The target is shikimate kinase from an Acidimicrobiia bacterium.

Target sequence: MPRPIVLVGLMGVGKTTVGRALAESIGYRFIDNDAGIEAEYDATGAELAERLGVDGLHRLEAAQLANALGSFGAEPIVIAAAASVVEDEASRSLLDDHPVVWLDASPAYLADRLGRDHHRRSLGPDPQDALSRQSEERRGPFAAIADVTVAVEGRSRQSIVEEIVHRLTSTATPATDG

Starting minibinder sequence: SEERRIVESFVKRVDRLLDAHALFHHDVLKKLGPYLSGEEDAEIRQIFFEIYKALDRLYVILAEKYQRLKRAEQ

Computed backbone of the complex, before any changes:
């Protein structure tokens, strides 16, 4: 089983819940960089963007990923990364050395899910519009960095985790006859 | 203003230092890691963490200053 494993995807796609379930399933630790920046700075992402600019928030998110990958090296961990890191050149370079799983879903699905989960309402007054714009900006980078892409719409967490495990262990097979 | 341009330049330079530090940290652990004792490994990882926190703090100071200057000039 490759390690560390990095999950990427837009807000609302389930990086935290899938990441925790995946880590439990394979006996790995779980690191939530996606949620961790607010705890570290005792501020919301919106507050950090106001204080530092959006580019500043993204810089801190990239630094968290780099620190997690460096601190835990080849340890058996699952990291949920902030969505913005795929736009960062240095972060992409670091991720090339690790298995990256893209959890994919449409902006409409994500907006509906976030509406029922008030925990993630930081997208402003029109979450679907914000998610559509982020999807347009990030789909190319997500596709380019991902070793495995998993569609999550309408699927149980267990089904998603099982696909991730299957595809990561299948791709780790020596490449002679497949 | 000149002040805003100078501050912006240093924000970008600290950003590059964070990138370089991240890549260096990764390369050290990947290549040197197999030759480190458990104690050496733990100490080096702690040192890299401390450097990250210092660079993050510097970045935050400069980025906040830049944002204040931008707003004051609008």
């Amino acid at each position: 089983m490759p390690r560390p494993i990095v999950l990427v995807g837009l807000m609302g796609v389930g990086k935290t819940t899938v990441g925790r379930a995946l880590a439990e399933s394979i006996g790995y630790r779980f690191i939530d960089n996606d949620a961790g920046i607010e705890a570290e700075y005792d501020a919301t992402g919106a507050e950090l963007a106001e204080r530092l600019g959006v580019d500043g928030l993204h810089r801190l998110e990239a630094a968290q990923l780099a620190n997690a990958l460096g601190s835990f090296g080849a340890e058996p961990i699952v990291i949920a990364a902030a969505a913005s890191v795929v736009e960062d050149e240095a972060s992409r370079s670091l991720l090339d050395d690790h298995p990256v799983v893209w959890l994919d879903a449409s902006p409409a699905y994500l907006a509906d899910r976030l509406g029922r989960d008030h925990h993630r309402r930081s997208l402003g007054p029109d979450p679907q519009d914000a998610l559509s714009r982020q999807s347009e900006e990030r789909r190319g980078p997500f596709a380019a960095i991902a070793d495995v892409t998993v569609a999550v719409e309408g699927r149980s967490r267990q089904s998603i985790v099982e696909e991730i495990v299957h595809r990561l262990t299948s791709t780790a097979t020596p490449a002679t006859d497949g | 203003s000149e002040e805003r341009r100078i501050v912006e330049s240093f924000v970008k330079r600290v950003d590059r230092l964070l990138d370089a530090h991240a890549l260096f940290h990764h390369d050290v652990l990947k290549k040197l890691g197999p030759y480190l004792s458990g104690e050496e490994d733990a100490e080096i990882r702690q040192i890299f963490f401390e450097i990250y926190k210092a660079l993050d703090r510097l970045y935050v100071i400069l980025a906040e200053k830049y944002q204040r200057l931008k707003r004051a000039e609008q």

All structures and effects described here are computed predictions, and real binding may differ.

What happens with glycine in place of the binder's Ala63?

Result: Predicted affinity decreases sharply. Ala63, on the binder's second helix, rests against the target's Leu52, and the variant cannot be placed reliably on the target. Glycine removes the methyl group and tends to loosen helices, either of which could matter.

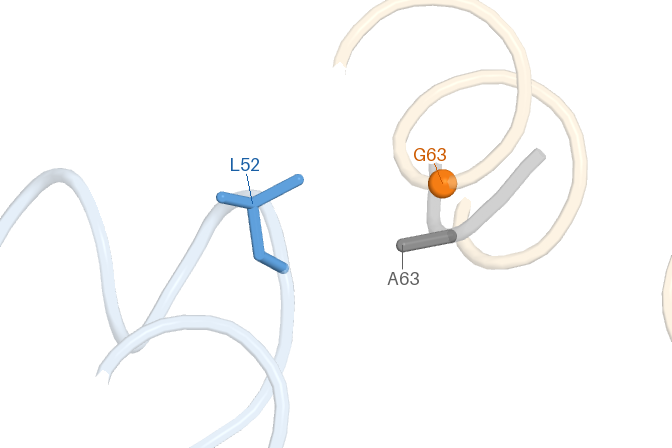
Glycine in place of binder Ala63 near target Leu52, with old side chains gray, new ones orange and target residues blue. Throughout, dashed lines are the polar contacts of just the one model drawn; the description keeps to bonds found in a majority of the models.

What about leucine in place of the binder's Arg45, together with tryptophan in place of its Glu64?

Result: The variant ranks far lower, with no dependable binding position. In the baseline, Arg45 hydrogen-bonds to the backbone of target Gly70 and Ser71, while Glu64 forms a salt bridge with target Arg51. Neither replacement can reproduce those interactions, but their separate costs are unknown.

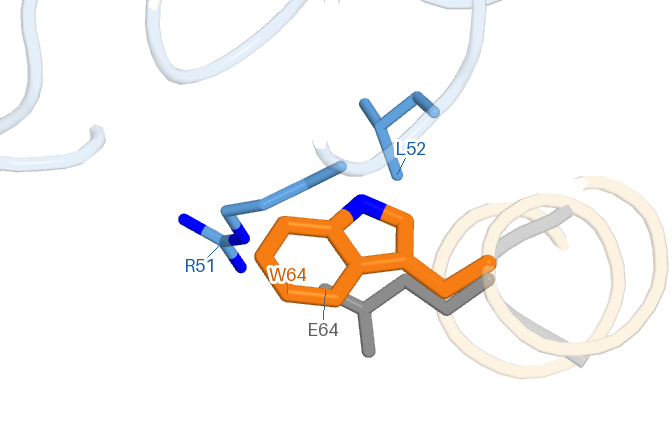
Tryptophan in place of binder Glu64 near target Arg51 and Leu52, overlaid on the baseline's pose.

How does the binder fare with glutamate in place of Asp19 and lysine in place of Glu64?

Result: The pair is predicted to diminish binding greatly. Asp19 pairs with target Arg59 and Glu64 with target Arg51, but the variant's placement is uncertain. Glutamate keeps the charge, whereas lysine could repel Arg51. That makes lysine the likelier cause, though neither change is tested alone.

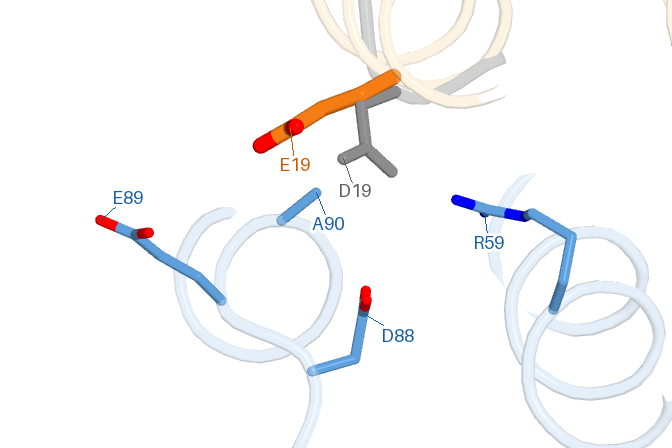
Glutamate in place of binder Asp19 near target Arg59, Asp88, Glu89 and Ala90, overlaid on the baseline's pose.

What does tryptophan do in place of the binder's Asp56?

Result: Predicted affinity decreases steeply. Asp56, on the second helix, lies close to the like charge of target Glu40. Tryptophan removes that charge, yet no reliable arrangement of the complex emerges. Its double ring may be too large for the space.

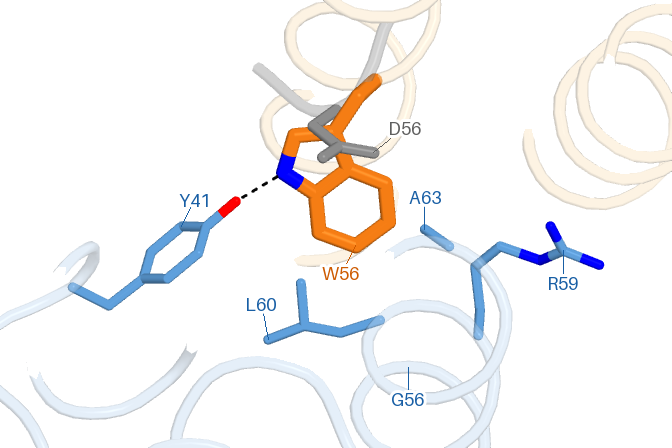
Tryptophan in place of binder Asp56, with target Tyr41, Gly56, Arg59, Leu60 and Ala63.

How does threonine do in place of the binder's Ala63?

Result: This variant ranks lower. Alanine's contact with target Leu52 is nonpolar, and threonine brings a hydroxyl that may find no partner there. The variant's position on the target is uncertain, so this explanation is tentative.

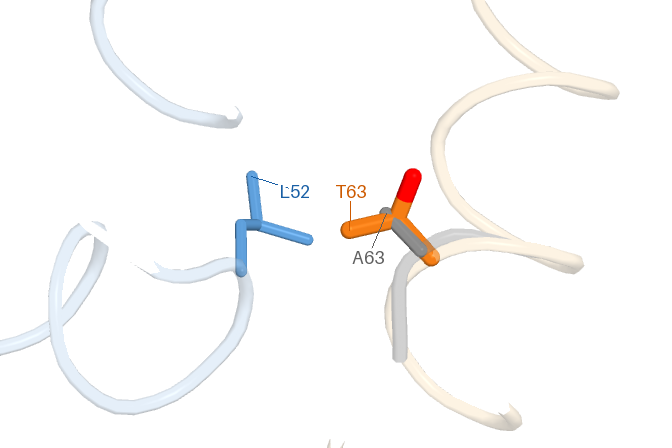
Threonine in place of binder Ala63, beside target Leu52.

What follows from leucine in place of the binder's Lys30?

Result: Predicted affinity decreases markedly, and the binding geometry becomes unreliable. Lys30, on the first helix, forms a salt bridge with target Asp97. Leucine offers that carboxylate neither a charge nor a hydrogen bond, which suggests the pairing helps hold the helix in place.

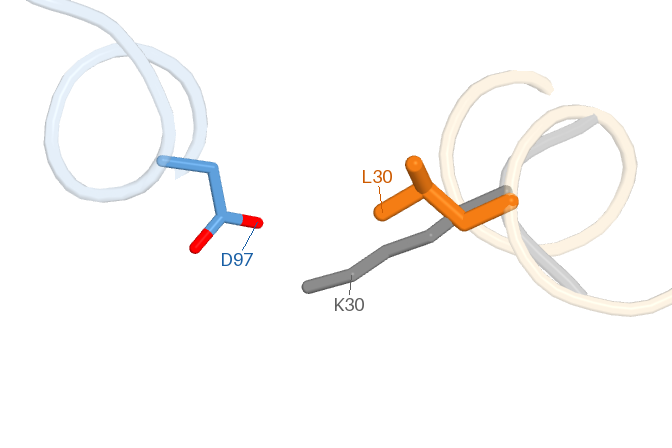
Leucine in place of binder Lys30 near target Asp97, overlaid on the baseline's pose.

And lysine in place of the binder's His25?

Result: The ranking is about the same. His25 touches target Gly70 and hydrogen-bonds to its backbone; lysine keeps only the touch. Binder His26 gains contact with target Asp97, while binder Leu29 and Val60 lose contact with target Gly70 and Leu60, respectively. The histidine's hydrogen bond appears dispensable.

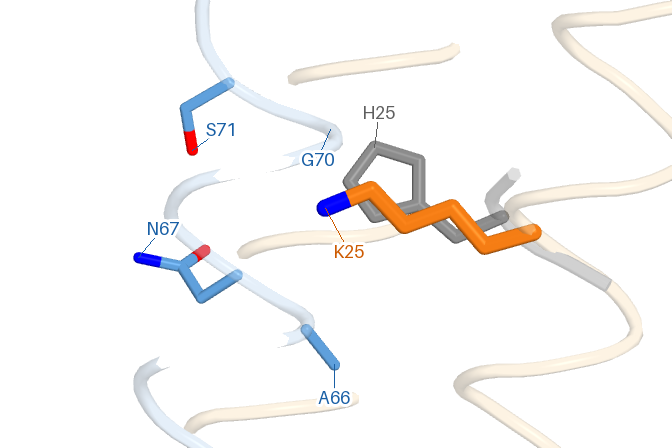
Lysine in place of binder His25, with target Ala66, Asn67, Gly70 and Ser71.

What is the effect of threonine in place of the binder's Asp56?

Result: Predicted affinity increases greatly, and this variant becomes the baseline. The like-charge encounter with target Glu40 disappears, and threonine settles against target Leu60. Nearby, binder Tyr52 gains a hydrogen bond to Glu40 and contact with target Gln64. Since tryptophan also removed the charge, the benefit probably depends on being compact as well as neutral.

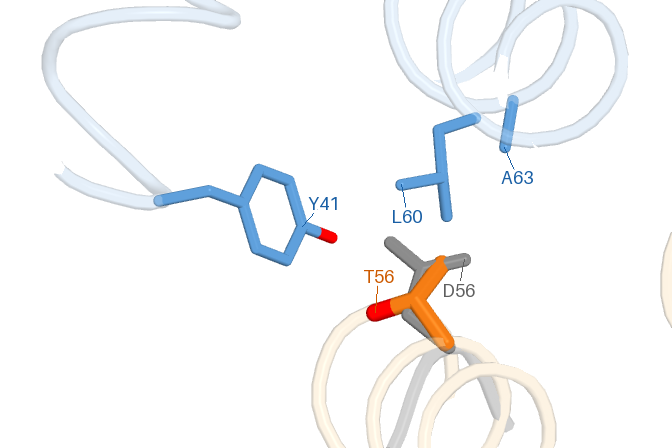
Threonine in place of binder Asp56, with target Tyr41, Leu60 and Ala63.

What if the binder carries valine in place of Leu18 and phenylalanine in place of Ala22?

Result: The variant ranks much lower. Valine keeps leucine's contact with target Arg59. Ala22 only grazes target Ala66 and Leu94, whereas phenylalanine presses against target Ala63 and Ala66. Binder Thr56 loses contact with target Leu60. The ring may wedge the surfaces apart, but the shorter valine could also contribute.

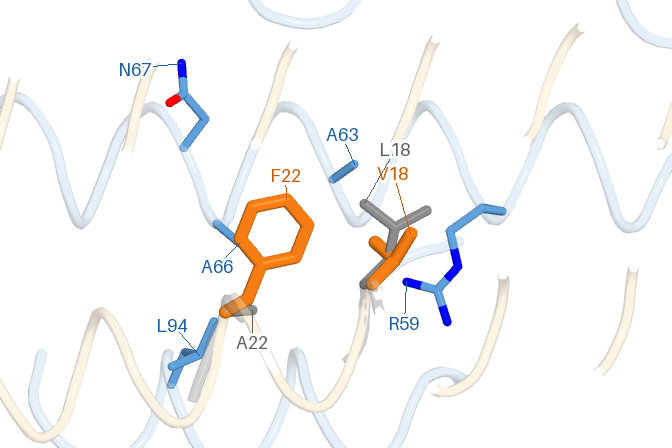
Valine and phenylalanine in place of binder Leu18 and Ala22, with target Arg59, Ala63, Ala66, Asn67 and Leu94.

How does glutamine fare in place of the binder's Tyr59?

Result: It is predicted to diminish binding substantially. The tyrosine lies against target Gly56 and Arg59, which glutamine scarcely reaches, and binder Tyr52 loses its hydrogen bond to target Glu40. A flat ring can cover the backbone exposed at a glycine, and a slender amide is probably a poor substitute.

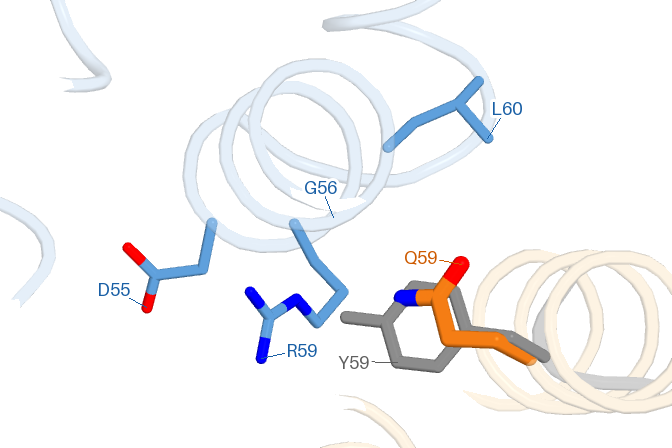
Glutamine in place of binder Tyr59, with target Asp55, Gly56, Arg59 and Leu60.

What about tryptophan in place of the binder's Tyr59?

Result: Predicted affinity decreases sharply. Tryptophan keeps the contacts with target Gly56 and Arg59 and adds Leu60, while binder Phe49 gains contact with target Asn67. However, binder Tyr52 loses its hold on target Glu40 and Gln64, and binder Arg45 its bond to target Ser71. The larger ring seems to shift the helix at the expense of interactions farther along.

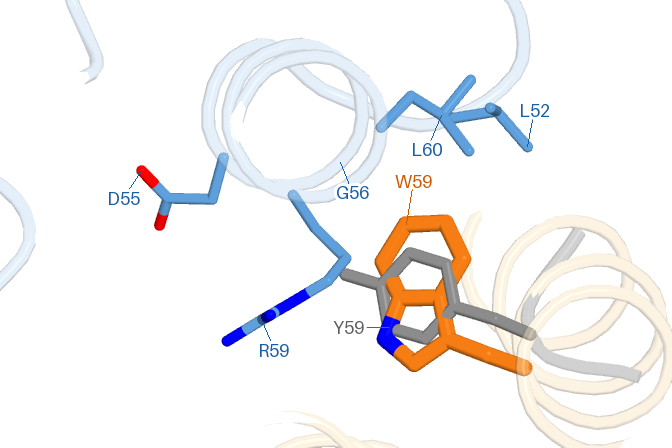
Tryptophan in place of binder Tyr59, with target Leu52, Asp55, Gly56, Arg59 and Leu60.

What happens with asparagine in place of the binder's Leu29?

Result: The change is predicted to boost binding and is carried forward. Leu29, on the first helix, lies against target Gly70 and Gly73. Asparagine instead hydrogen-bonds to the backbone of Gly70. Glycine leaves its backbone accessible, so a short amide may be a good match here.

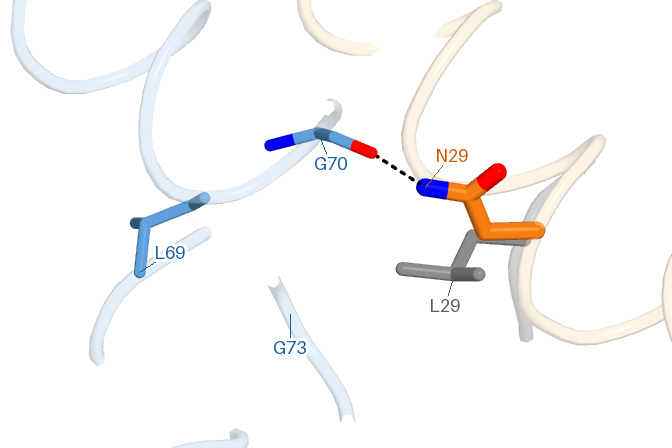
Asparagine in place of binder Leu29, with target Leu69, Gly70 and Gly73.

How does the binder do with leucine back in place of Asn29, plus glutamine in place of Tyr52?

Result: Predicted affinity is essentially unchanged, so the baseline stays. Leucine touches target Gly70 without asparagine's hydrogen bond. Tyr52 bonds to target Glu40 and lies against target Ala63, Gln64 and Asn67; glutamine trades all this for a bond to the Ala63 backbone.

Elsewhere, binder Asp15 gains a backbone hydrogen bond with target Arg59, binder His25 and Arg45 lose bonds to target Gly70 and Ser71, respectively, and binder Thr56 leaves target Leu60. The contacts do not explain why so much loss costs so little.

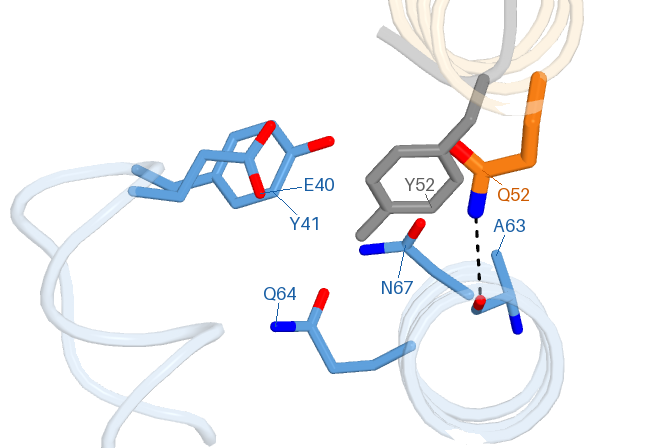
Glutamine in place of binder Tyr52, with target Glu40, Tyr41, Ala63, Gln64 and Asn67.

What does serine do in place of both Asp15 and Asp19 in the binder?

Result: The variant ranks higher and becomes the baseline. Both aspartates form salt bridges with target Arg59, but Asp19 also sits near the negative charge of target Asp88. Both serines hydrogen-bond to Arg59, and binder Tyr52 gains further contact with target Glu40. Neutral hydroxyls may satisfy the arginine while avoiding repulsion, though neither change can be credited alone.

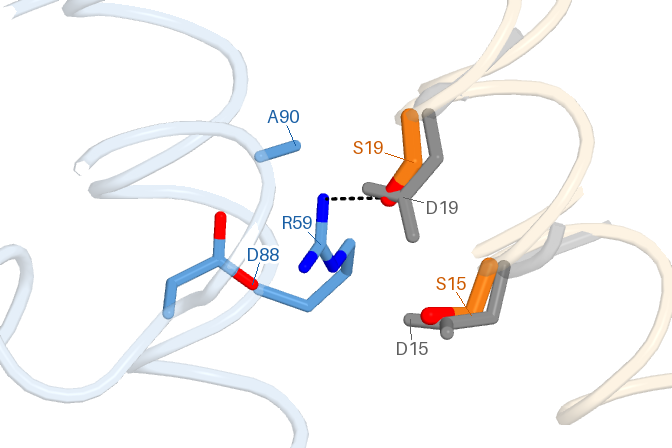
Serines in place of binder Asp15 and Asp19, with target Arg59, Asp88 and Ala90.

On this baseline, what comes of tryptophan in place of the binder's Tyr59?

Result: It again ranks far lower. The ring reaches target Leu52 and Leu60 as well as tyrosine's partners, Gly56 and Arg59, and binder Phe49 meets target Asn67. Once more, binder Tyr52 loses target Glu40 and Gln64. Extra local contact apparently cannot make up for a disturbed fit along the helix.

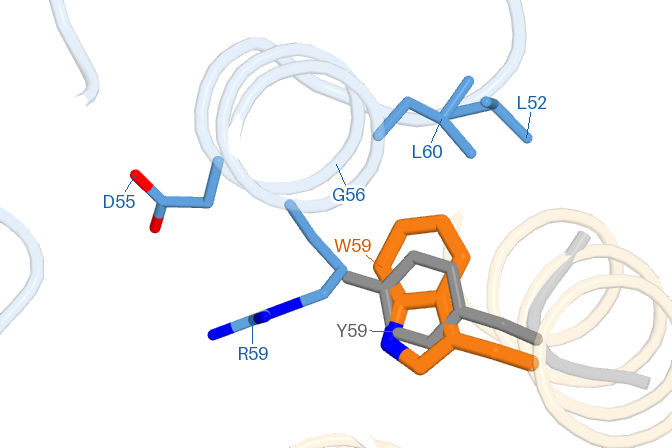
Tryptophan in place of binder Tyr59 in the serine-bearing design, with target Leu52, Asp55, Gly56, Arg59 and Leu60.

What about glutamine in place of the binder's Arg45, with phenylalanine in place of its Gln67?

Result: Predicted affinity stays about level, and neither change is kept. Glutamine hardly reaches target Gly70, giving up arginine's bonds to Gly70 and Ser71. Gln67 touches target Arg51, Leu52 and Gly53 and bonds to the Leu52 backbone; phenylalanine lies across Glu50, Leu52 and Gly53 without that bond.

Binder Tyr59 replaces binder Thr56 against target Leu60, while binder Ala63 and Glu64 lose close contact with target Leu52 and Arg51, respectively. The new ring may offset the losses, or the lost bonds may matter little.

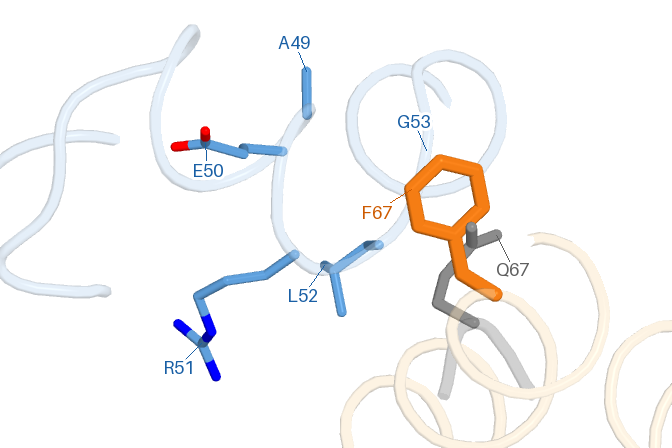
Phenylalanine in place of binder Gln67, with target Ala49, Glu50, Arg51, Leu52 and Gly53.

How does valine fare in place of the binder's Ala63?

Result: The ranking barely moves, and alanine stays. Valine keeps the contact with target Leu52, and binder Tyr59 gains target Leu60. Binder Ser15 loses its bond to target Arg59, and binder Glu64 and Gln67 ease away from target Arg51. Valine resembles threonine in shape, so threonine's drawback was probably polarity, although the baselines differ.

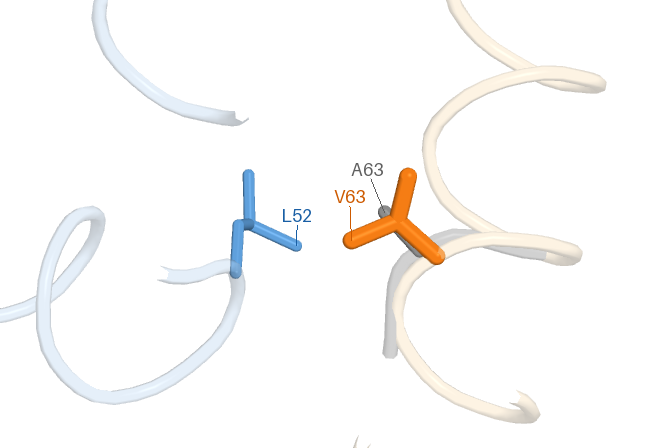
Valine in place of binder Ala63, beside target Leu52.

What happens with phenylalanine in place of the binder's Leu18?

Result: Predicted affinity decreases. The ring keeps leucine's contact with target Arg59 and adds target Ala63, but binder Thr56 loses target Leu60, and binder Tyr52 has less contact with target Glu40. Added bulk on the first helix may unseat the second.

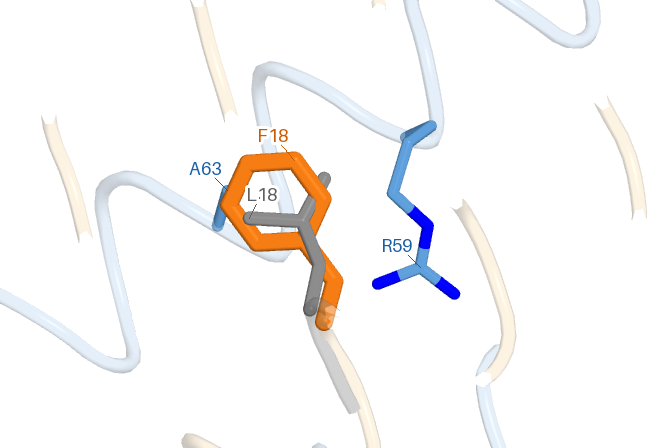
Phenylalanine in place of binder Leu18, with target Arg59 and Ala63.

The best design overall carries serine in place of Asp15 and Asp19, asparagine in place of Leu29 and threonine in place of Asp56. It ranks far higher than the starting binder, and its interface is predicted with confidence.

Final sequence: SEERRIVESFVKRVSRLLSAHALFHHDVNKKLGPYLSGEEDAEIRQIFFEIYKALTRLYVILAEKYQRLKRAEQ

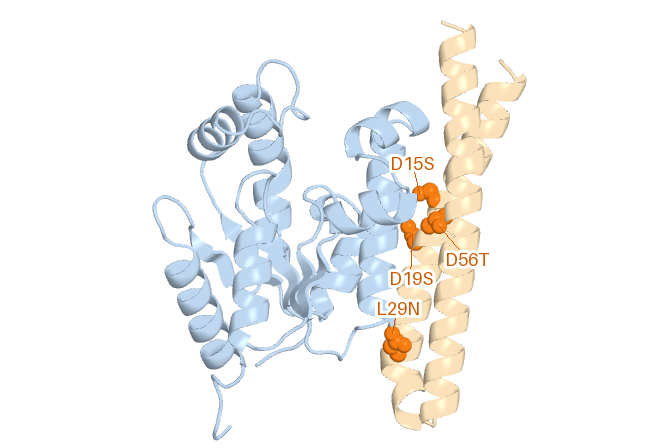
The final complex, with the target pale blue, the binder pale orange and the changed side chains as orange spheres.

So what does this target want from a binder? Along the second helix, the predictions favor a compact, neutral residue at 56 against target Leu60, tyrosine at 59 over target Gly56 and Arg59, and a small nonpolar side chain at 63 against target Leu52. Binder Tyr52 and Lys53 engage target Glu40, and binder Glu64 pairs with target Arg51, though their individual worth is not isolated.

Along the first helix, they favor small neutral hydrogen-bonding residues at 15 and 19 and leucine at 18, all facing target Arg59. They also favor asparagine at 29 for the backbone of target Gly70, and a positive charge at 30 for target Asp97. Binder positions 25, 45, 52 and 67 show some tolerance, the last three only in paired changes.

The predictions argue against acidic side chains near target Glu40 and perhaps Asp88, glycine or a polar group at binder position 63, and glutamine at 59. They also disfavor extra bulk at binder positions 18, 56, 59 and possibly 22, where a larger ring appears to disturb the fit of the surrounding interface.